Biochemist: The target is a PIN domain-containing protein from Cyanophyceae: MNPNRVVIDTNVFISALLNPLGTPKKVINIAVSQFTILQSEATYQELATRISKKKFDKYLEKDDRLDFLSSLKNRSLFVDILHETRVCSDLDDNKFLELAVSGMAQYIITGDKDLLILNTYQGIPIITPAEFLAIF

The starting minibinder is: QPLNDDSSNREIFEWMLDEMEEEMPPELFEELKRVVEAAMEKYPDVNDEDNFDKVMDVAMDYMKRLAEKHGPALFDIFIGVKAAAL

Co-folded model of the target and the binder:
């Protein structure tokens, strides 16, 4: 069975870490159990860098952050990104779009209004965590 | 104003309040703003990390109480704004 593939924005992961009772955490639980989470080197390193900052020390223990990153790495399908000619540099979120296309994602899950305004990208729906929960 | 790695804690709080103003009903936002401002009077320099944490805790507690009364959506938004600011 070829499981459904999803791309999850870095801030959704961080929100799940900051509130284990919230909608983002529920999305992560469904994604781990029923989907295949896609990662690229760029998306994984962004998350690792963001949660390794000292300002996270007061929110989560270092070992818990390392355990989360290790678990995510083990559960994710890593995808090599297709190299394109230069893409507009003002889309800082290009890494999630590139990952979704290269990995043939079913959904991109994000709260980022700059991504959400696209609605779809190359036929791939861009939806909020709440919209994802409402479907599944 | 977009945040960056050089943003001060005060700039972070100001940005978060601006984001929440766009997301909340005006009367609830004005109450959040009053709660945060009262906390900043008690802990007057949020560029001090202890004061930042105390003011953030006050905002978090208020938003949790809103979630108990109005459902989880506003708290989910607040956590997302906090995540983006970190």
């Amino acid at each position: 069975m070829n499981p459904n593939r999803v791309v999850i924005d870095t801030n959704v992961f961080i929100s799940a870490l900051l509130n284990p009772l919230g909608t983002p955490k529920k999305v992560i639980n469904i994604a781990v159990s029923q989907f295949t989470i896609l990662q690229s080197e760029a998306t994984y390193q962004e998350l690792a860098t963001r949660i390794s900052k000292k300002k996270f020390d007061k929110y989560l223990e270092k070992d818990d952050r390392l355990d989360f990153l290790s678990s995510l790495k083990n559960r994710s399908l890593f995808v090599d990104i297709l190299h394109e000619t230069r893409v507009c540099s003002d889309l800082d979120d290009n890494k999630f779009l590139e990952l979704a296309v290269s990995g043939m994602a079913q959904y991109i899950i994000t709260g980022d209004k700059d991504l959400l305004i696209l609605n779809t990208y190359q036929g791939i729906p861009i939806i909020t965590p709440a919209e994802f929960l409402a479907i599944f | 104003q977009p945040l960056n790695d050089d943003s001060s804690n005060r700039e972070i709080f100001e940005w978060m309040l601006d984001e929440m103003e766009e997301e909340m009903p005006p009367e609830l936002f004005e109450e959040l703003k009053r709660v945060v401002e009262a906390a900043m009077e008690k802990y007057p320099d949020v560029n001090d990390e202890d004061n930042f944490d105390k003011v953030m805790d006050v905002a978090m507690d208020y938003m949790k109480r809103l979630a108990e009364k109005h459902g989880p959506a506003l708290f989910d938004i607040f956590i997302g704004v906090k995540a983006a600011a970190l």

Structural biologist: All structures here are computer models, and the effects on binding are predicted from them rather than measured.

Biochemist: The first trial changes the binder's fourth helix: Asp76 to Ser, Ile79 to Lys and Ala84 to Thr. Could that cost it some predicted grip?

Structural biologist: Asp76 hydrogen-bonds to target Thr23, Ile79 rests against target Ser15 and Asn19, and Ala84 grazes target Asn11 and Arg50. Yes, the predicted grip loosens greatly, and no reliable binding arrangement emerges. Shortening a hydrogen-bonding group or putting a charge into a packed site could each contribute. The starting design remains the parent sequence, on which new swaps are made.

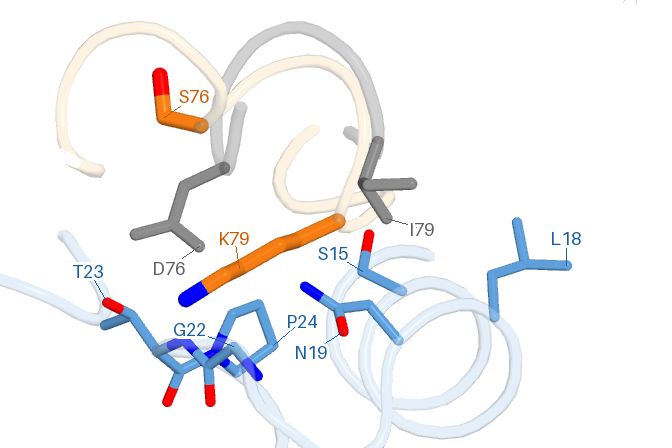
Asp76 to Ser and Ile79 to Lys are overlaid on the parent's pose, with old side chains gray, new ones orange and target residues, including Ser15, Asn19 and Thr23, blue. The close-ups each come from a single predicted structure, whose polar contacts are dashed; some don't hold up in repeat predictions, and the text doesn't count them.

Biochemist: Suppose I'm ordering Asp5 to Leu with Glu22 to Leu. Should I expect better or worse binding?

Structural biologist: These binder acids form salt bridges with target Lys53 and Lys113, respectively. Expect worse binding. Leucine cannot pair with a charge, and binder Asp76 also loses its packing against target Thr23. New polar contacts to target Lys55 and Tyr59 apparently don't compensate.

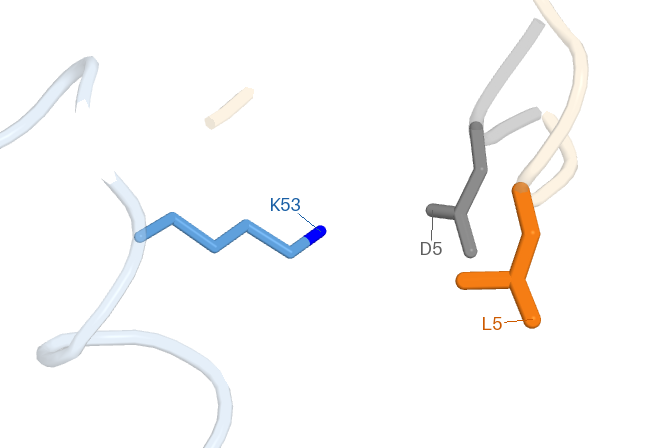
Asp5 to Leu is shown with target Lys53.

Biochemist: Are Lys82 to Arg, Ala85 to Leu and Leu86 to Ala harmful or helpful to the complex?

Structural biologist: Binder Lys82 and Leu86 both lie against target Leu18 and Tyr59, with Leu86 also reaching target Phe56. Ala85 has no steady contact. The set is predicted to be very harmful, leaving the binder's placement uncertain. Alanine is probably too small to cover that hydrophobic patch, though the other swaps may matter.

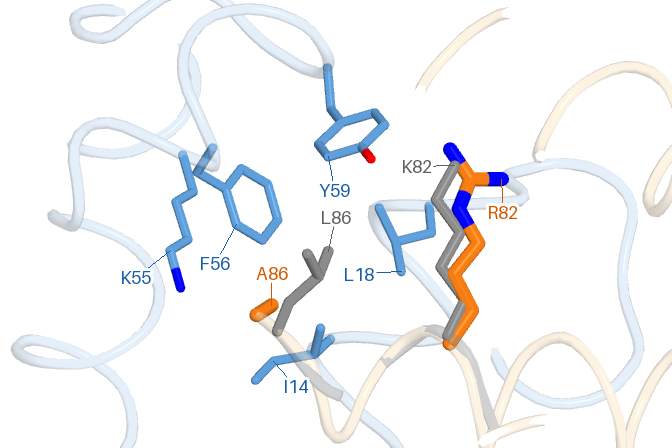
Leu86 to Ala and Lys82 to Arg appear with target Leu18, Phe56 and Tyr59.

Biochemist: Is Ile79 to Asn, with Ala85 to Gln and Leu86 to Trp, an improvement over the parent sequence?

Structural biologist: Of these, Ile79 touches target Ser15 and Asn19, and Leu86, the binder's last residue, covers the hydrophobic patch. No, it's a large predicted step backward, without a dependable model of the complex. Asparagine gives up nonpolar surface and tryptophan may be too bulky, but I can't separate their effects.

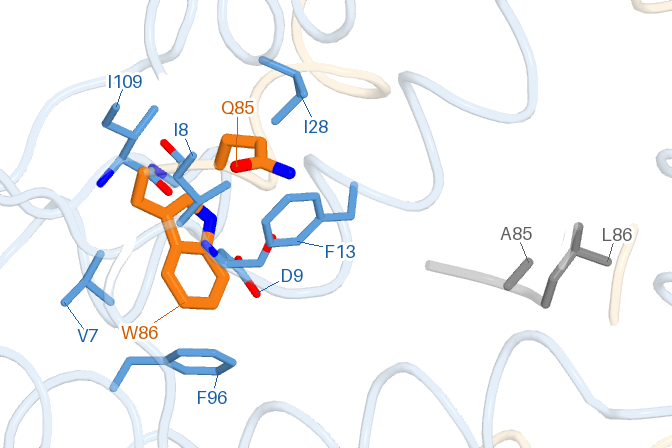
Leu86 to Trp and Ala85 to Gln are overlaid on the parent's pose, with target Phe13, Ile28 and Phe96 among the residues drawn.

Biochemist: True or false: Met56 to Trp with Leu86 to Asn has weaker predicted binding than the parent sequence.

Structural biologist: Met56, in the binder's third helix, just brushes target Tyr59, which Leu86 also contacts. True, predicted binding is far weaker, and the new contacts are unclear. A polar asparagine likely suits the hydrophobic patch poorly, and tryptophan could crowd its neighbours.

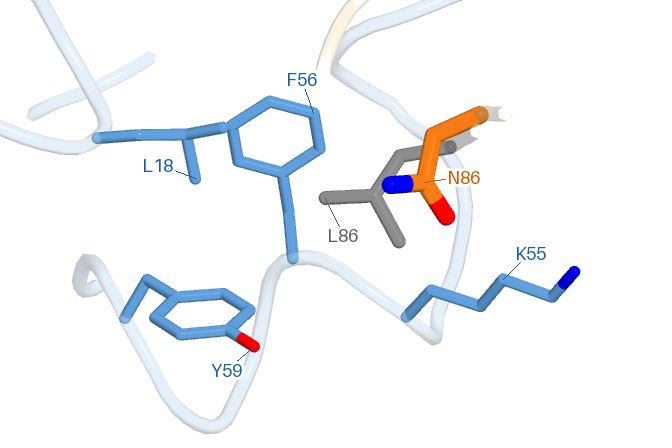
Leu86 to Asn is shown with target Leu18, Lys55, Phe56 and Tyr59.

Biochemist: Could Ala73 to Glu with Leu86 to Phe loosen the binder's modelled hold?

Structural biologist: Ala73, in the fourth helix, has no steady partner, while Leu86 meets target Leu18, Phe56 and Tyr59. No, the predicted hold tightens, and both swaps enter the parent sequence. Phe86 lies against target Lys55, Phe56 and Tyr59. Binder Asn9, Glu49 and Phe52 also engage Lys55, while binder Glu49 and Asp53 lose their salt bridges to target Lys58. A phenyl ring plausibly suits two aromatic neighbours and a lysine's hydrocarbon stem. Glu73 still has no steady partner, but it could contribute indirectly.

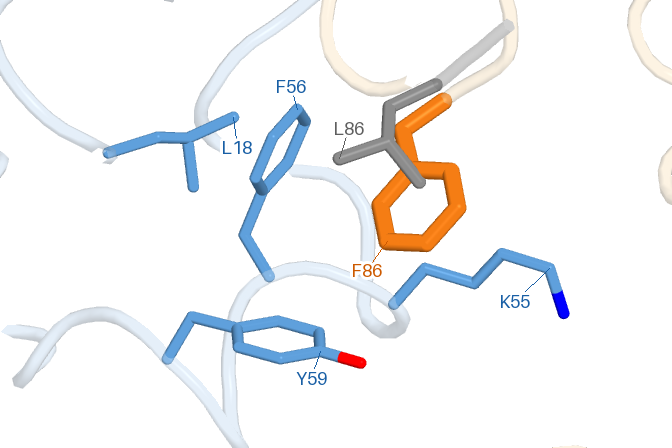
Leu86 to Phe appears with target Leu18, Lys55, Phe56 and Tyr59.

Biochemist: Is a variant with Asp53 to Asn and Ala84 to Ser expected to bind better or worse than this new parent?

Structural biologist: Asp53, in the third helix, leans on target Lys58, and Ala84 skims target Asn11 and Arg50. Worse; predicted binding drops. Asn53 keeps the packing and adds a backbone hydrogen bond with Lys58, Ser84 hydrogen-bonds to Asn11, and binder Phe86 gains a backbone bond to target Lys53. These gains don't explain the decline.

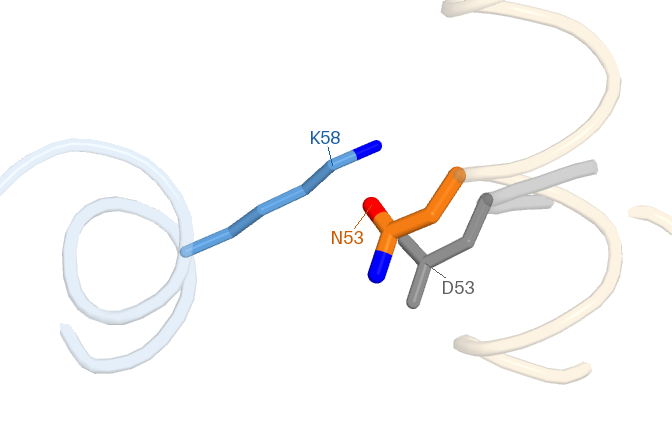
Asp53 to Asn is shown with target Lys58.

Biochemist: Do Ile79 to His and Lys82 to Phe help or harm the complex?

Structural biologist: Ile79 now sits against target Ser15, Leu18 and Asn19, and Lys82 against target Leu18 and Tyr59. The pair does considerable harm to computed binding. Phe82 adds target Phe56, but His79 loses Ser15. Despite some gains elsewhere, binder Asp53, Phe75 and Phe86 come away from target Lys58, Asn19 and Tyr59, respectively. The two rings may disturb how the helix sits.

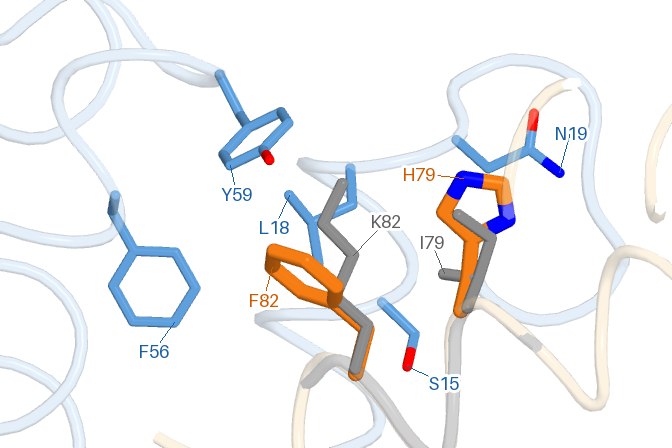
Ile79 to His and Lys82 to Phe appear with target Ser15, Leu18, Asn19, Phe56 and Tyr59.

Biochemist: Do Phe13 to Leu, Asp48 to Asn and Asp53 to Tyr improve on the parent sequence?

Structural biologist: Phe13, in the first helix, and Asp48, in a loop, lack steady target contacts, while Asp53 touches target Lys58. Yes, it's a predicted improvement, and all three swaps are carried forward. Tyr53 rests on target Lys58 and Tyr59 and hydrogen-bonds to the backbone of target Lys55. Binder Asp57 also gains a hydrogen bond to Tyr59. Tyrosine's broad ring and polar tip are the likeliest explanation, since the other two positions still make no steady contact, but this trial doesn't isolate it.

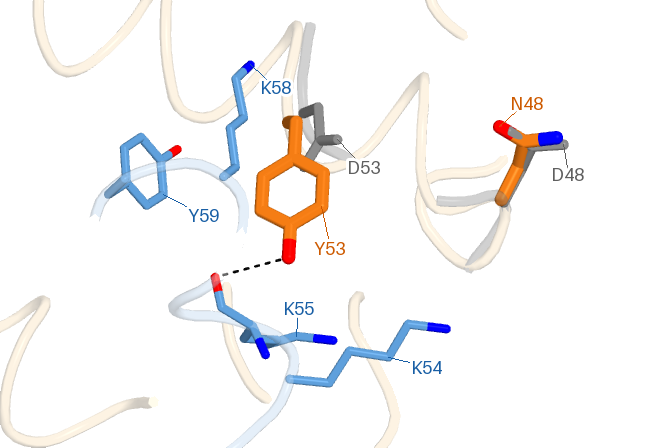
Asp53 to Tyr and Asp48 to Asn are shown with target Lys54, Lys55, Lys58 and Tyr59.

Biochemist: True or false: Asp5 to Glu with Asp76 to Leu weakens computed binding.

Structural biologist: Asp5 pairs with target Lys53, and Asp76 hydrogen-bonds to both the backbone and side chain of target Thr23. True, and by a wide predicted margin, with no trustworthy placement. Glutamate keeps its charge, whereas leucine's side chain cannot hydrogen-bond, so I suspect position 76.

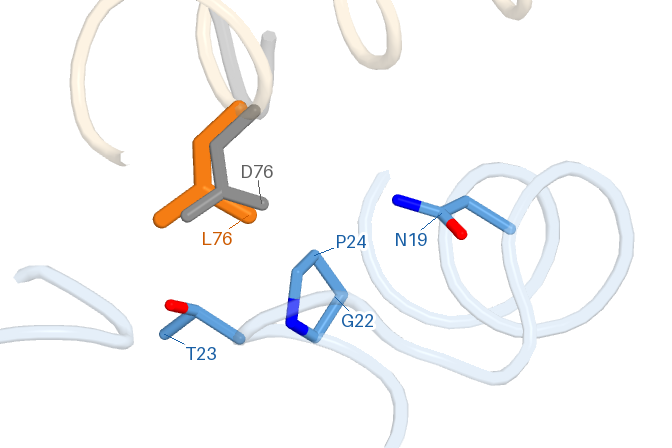
Asp76 to Leu is overlaid on the parent's pose beside target Asn19, Gly22, Thr23 and Pro24.

Biochemist: Could Glu22 to Leu, Asp57 to Asn and Phe86 to Met cost some predicted grip?

Structural biologist: Glu22 now only grazes target Lys113. Asp57 bonds to target Lys58 and Tyr59, and Phe86 covers target Lys55, Phe56 and Tyr59. Yes, the modelled grip loosens sharply. Met86 keeps those partners and adds target Leu18, but Leu22 and Asn57 hold nothing steadily, and binder Asn9, Ile12 and Glu49 all release Lys55. Losing this network around the lysines probably outweighs the added packing.

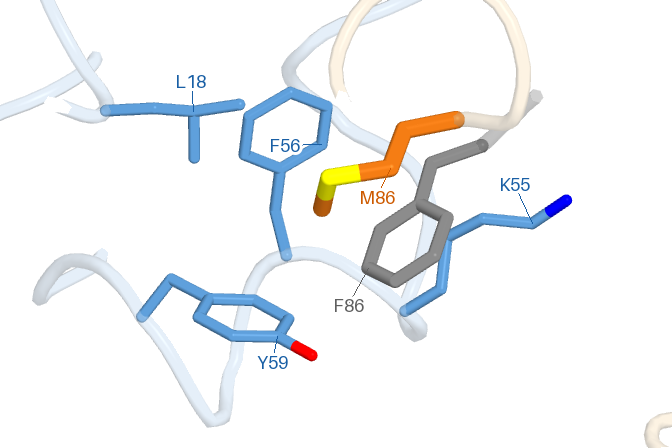
Phe86 to Met appears with target Leu18, Lys55, Phe56 and Tyr59.

Biochemist: If I order Asn9 to Asp, Glu22 to Tyr and Ile79 to Leu together, is the expected binding better or worse?

Structural biologist: Asn9 hydrogen-bonds to target Lys55, Glu22 brushes target Lys113, and Ile79 fits against target Ser15, Leu18 and Asn19. Predicted binding is much worse, and the complex is too uncertain to interpret. Leucine's different branching might matter, but so might either accompanying swap.

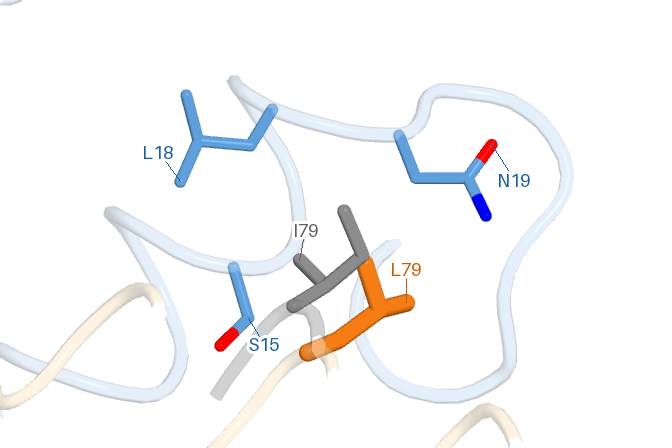
Ile79 to Leu is shown with target Ser15, Leu18 and Asn19.

Biochemist: Is Glu31 to Gln with Phe75 to Tyr harmful or helpful?

Structural biologist: Glu31, in the second helix, has no steady target contact, and Phe75, in the fourth, leans on target Asn19. Neither; the prediction is roughly neutral, so the parent sequence stays. Tyr75 keeps that contact and Gln31 gains none, suggesting the ring does the work and the hydroxyl adds little.

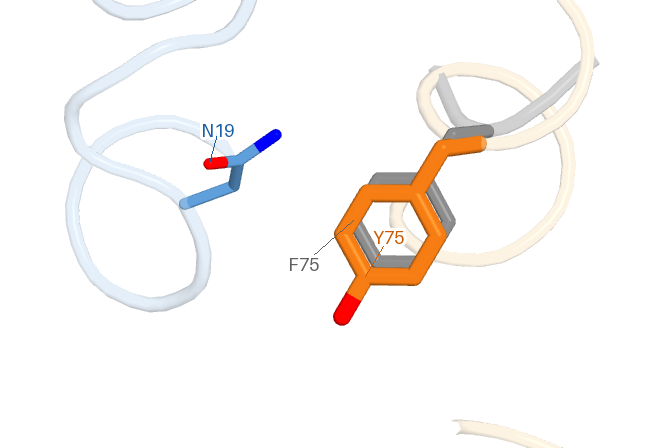
Phe75 to Tyr appears with target Asn19.

Biochemist: Are Glu22 to Arg, Glu23 to Asn and Ala84 to Thr an improvement?

Structural biologist: Glu23 forms a salt bridge with target Lys113, which Glu22 lightly touches, and Ala84 lies near target Asn11 and Arg50. No, it's a major predicted setback, with no convincing bound arrangement. Removing two acids and adding a positive charge beside a lysine is plausibly unfavorable, though threonine could contribute.

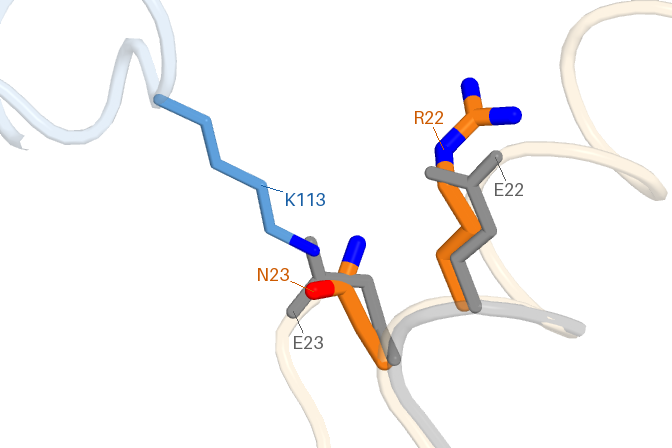
Glu23 to Asn and Glu22 to Arg are overlaid on the parent's pose with target Lys113.

Biochemist: True or false: Tyr53 to Glu, Asp76 to Tyr and Ala84 to Tyr give looser predicted binding.

Structural biologist: Tyr53 engages target Lys55, Lys58 and Tyr59, Asp76 holds target Thr23, and Ala84 skims target Asn11 and Arg50. True, computed binding is far looser, and the new contacts can't be trusted. Two well-connected side chains disappear and a small one becomes bulky, any of which could be responsible.

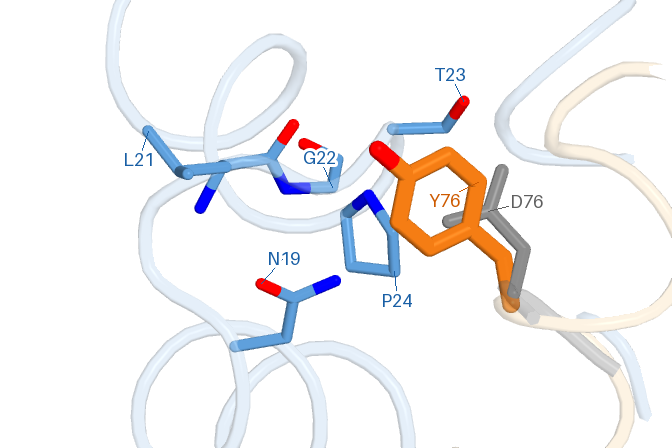
Asp76 to Tyr is overlaid on the parent's pose near target Asn19, Gly22 and Thr23.

Biochemist: Might Glu22 to Asp, Ala83 to Arg and Phe86 to Glu weaken the modelled hold?

Structural biologist: Ala83 nestles against target Ile14, and its backbone hydrogen-bonds to target Arg50. Glu22 grazes target Lys113, and Phe86 covers the target's aromatic pair. Yes, the predicted hold weakens greatly, with no reliable placement. Charged side chains probably fit poorly at the two nonpolar contacts.

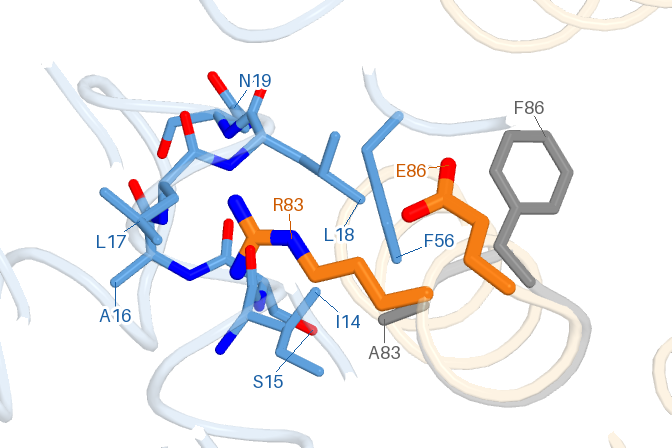
Ala83 to Arg and Phe86 to Glu are overlaid on the parent's pose with target Ile14, Leu18 and Phe56.

Biochemist: Would Glu23 to Asp with Phe86 to Ala be a better or worse variant to order?

Structural biologist: Glu23 pairs with target Lys113, and Phe86 meets target Lys55, Phe56 and Tyr59. Much worse for predicted binding, and the geometry is uncertain. Both side chains shorten, so aspartate may fall short of the lysine while alanine leaves the aromatic patch uncovered.

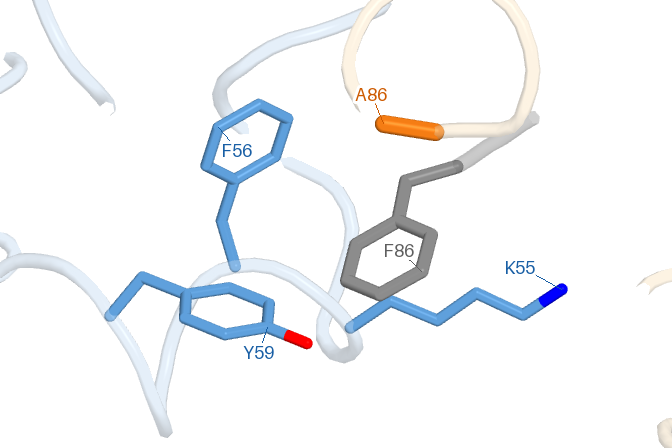
Phe86 to Ala is shown with target Lys55, Phe56 and Tyr59.

Biochemist: Do Asn9 to Tyr and Ala83 to Leu harm or help?

Structural biologist: Asn9 bonds to target Lys55, and Ala83 sits close against target Ile14 and Arg50. The swaps are predicted to be very harmful, with no dependable complex to inspect. Position 83 may lack room for leucine, as it may for arginine, though neither swap appears alone.

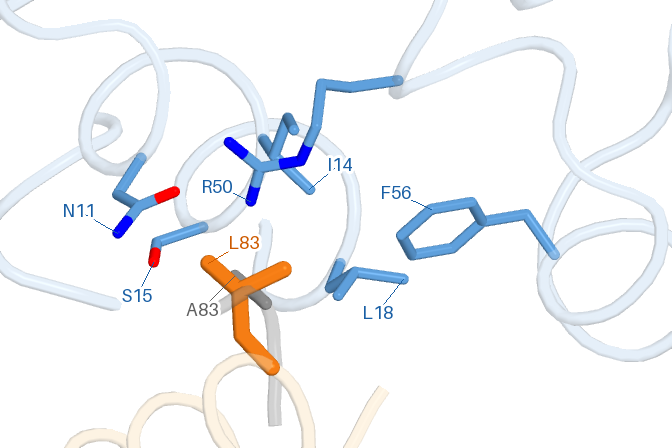
Ala83 to Leu appears with target Ile14, Ser15, Leu18 and Arg50.

Biochemist: Which design comes out best overall?

Structural biologist: The one carrying Phe13 to Leu, Asp48 to Asn, Asp53 to Tyr, Ala73 to Glu and Leu86 to Phe. It has a confidently modelled interface and is predicted to bind far better than the start: QPLNDDSSNREILEWMLDEMEEEMPPELFEELKRVVEAAMEKYPDVNNEDNFYKVMDVAMDYMKRLAEKHGPELFDIFIGVKAAAF

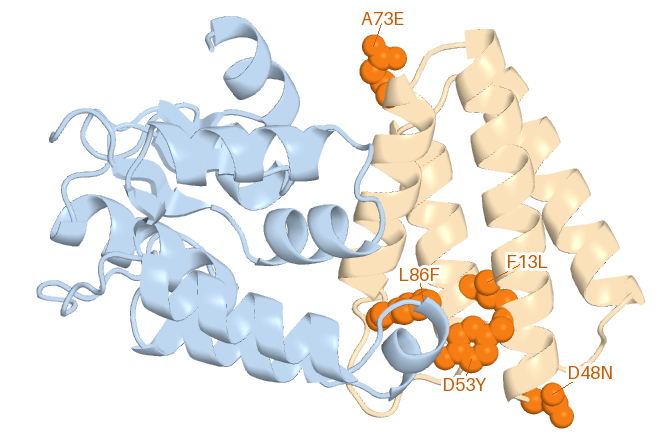
The whole final complex shows the target in pale blue and the binder in pale orange, with side chains that differ from the start as orange spheres.

Biochemist: So what does this target want from a binder?

Structural biologist: The predictions favor aromatic side chains at binder positions 53 and 86, against the target helix bearing Lys55, Phe56, Lys58 and Tyr59. Binder Asn9, Ile12 and Phe52 help surround Lys55. The predictions also favor acids facing lysines: binder Asp5, Glu23, Glu49 and Asp57 pair with target Lys53, Lys113, Lys55 and Lys58, respectively.

Along the binder's fourth helix, they favor phenylalanine or tyrosine at 75, Asp76 to hydrogen-bond with target Thr23, Ile79 and Lys82 to cover target Leu18, and a small Ala83 against target Ile14. Because the swaps come in groups, these individual preferences are inferences. On that evidence, avoid small or polar residues at 86, bulk at 83, replacing Asp76 or Ile79, and removing the acids that meet the target's lysines.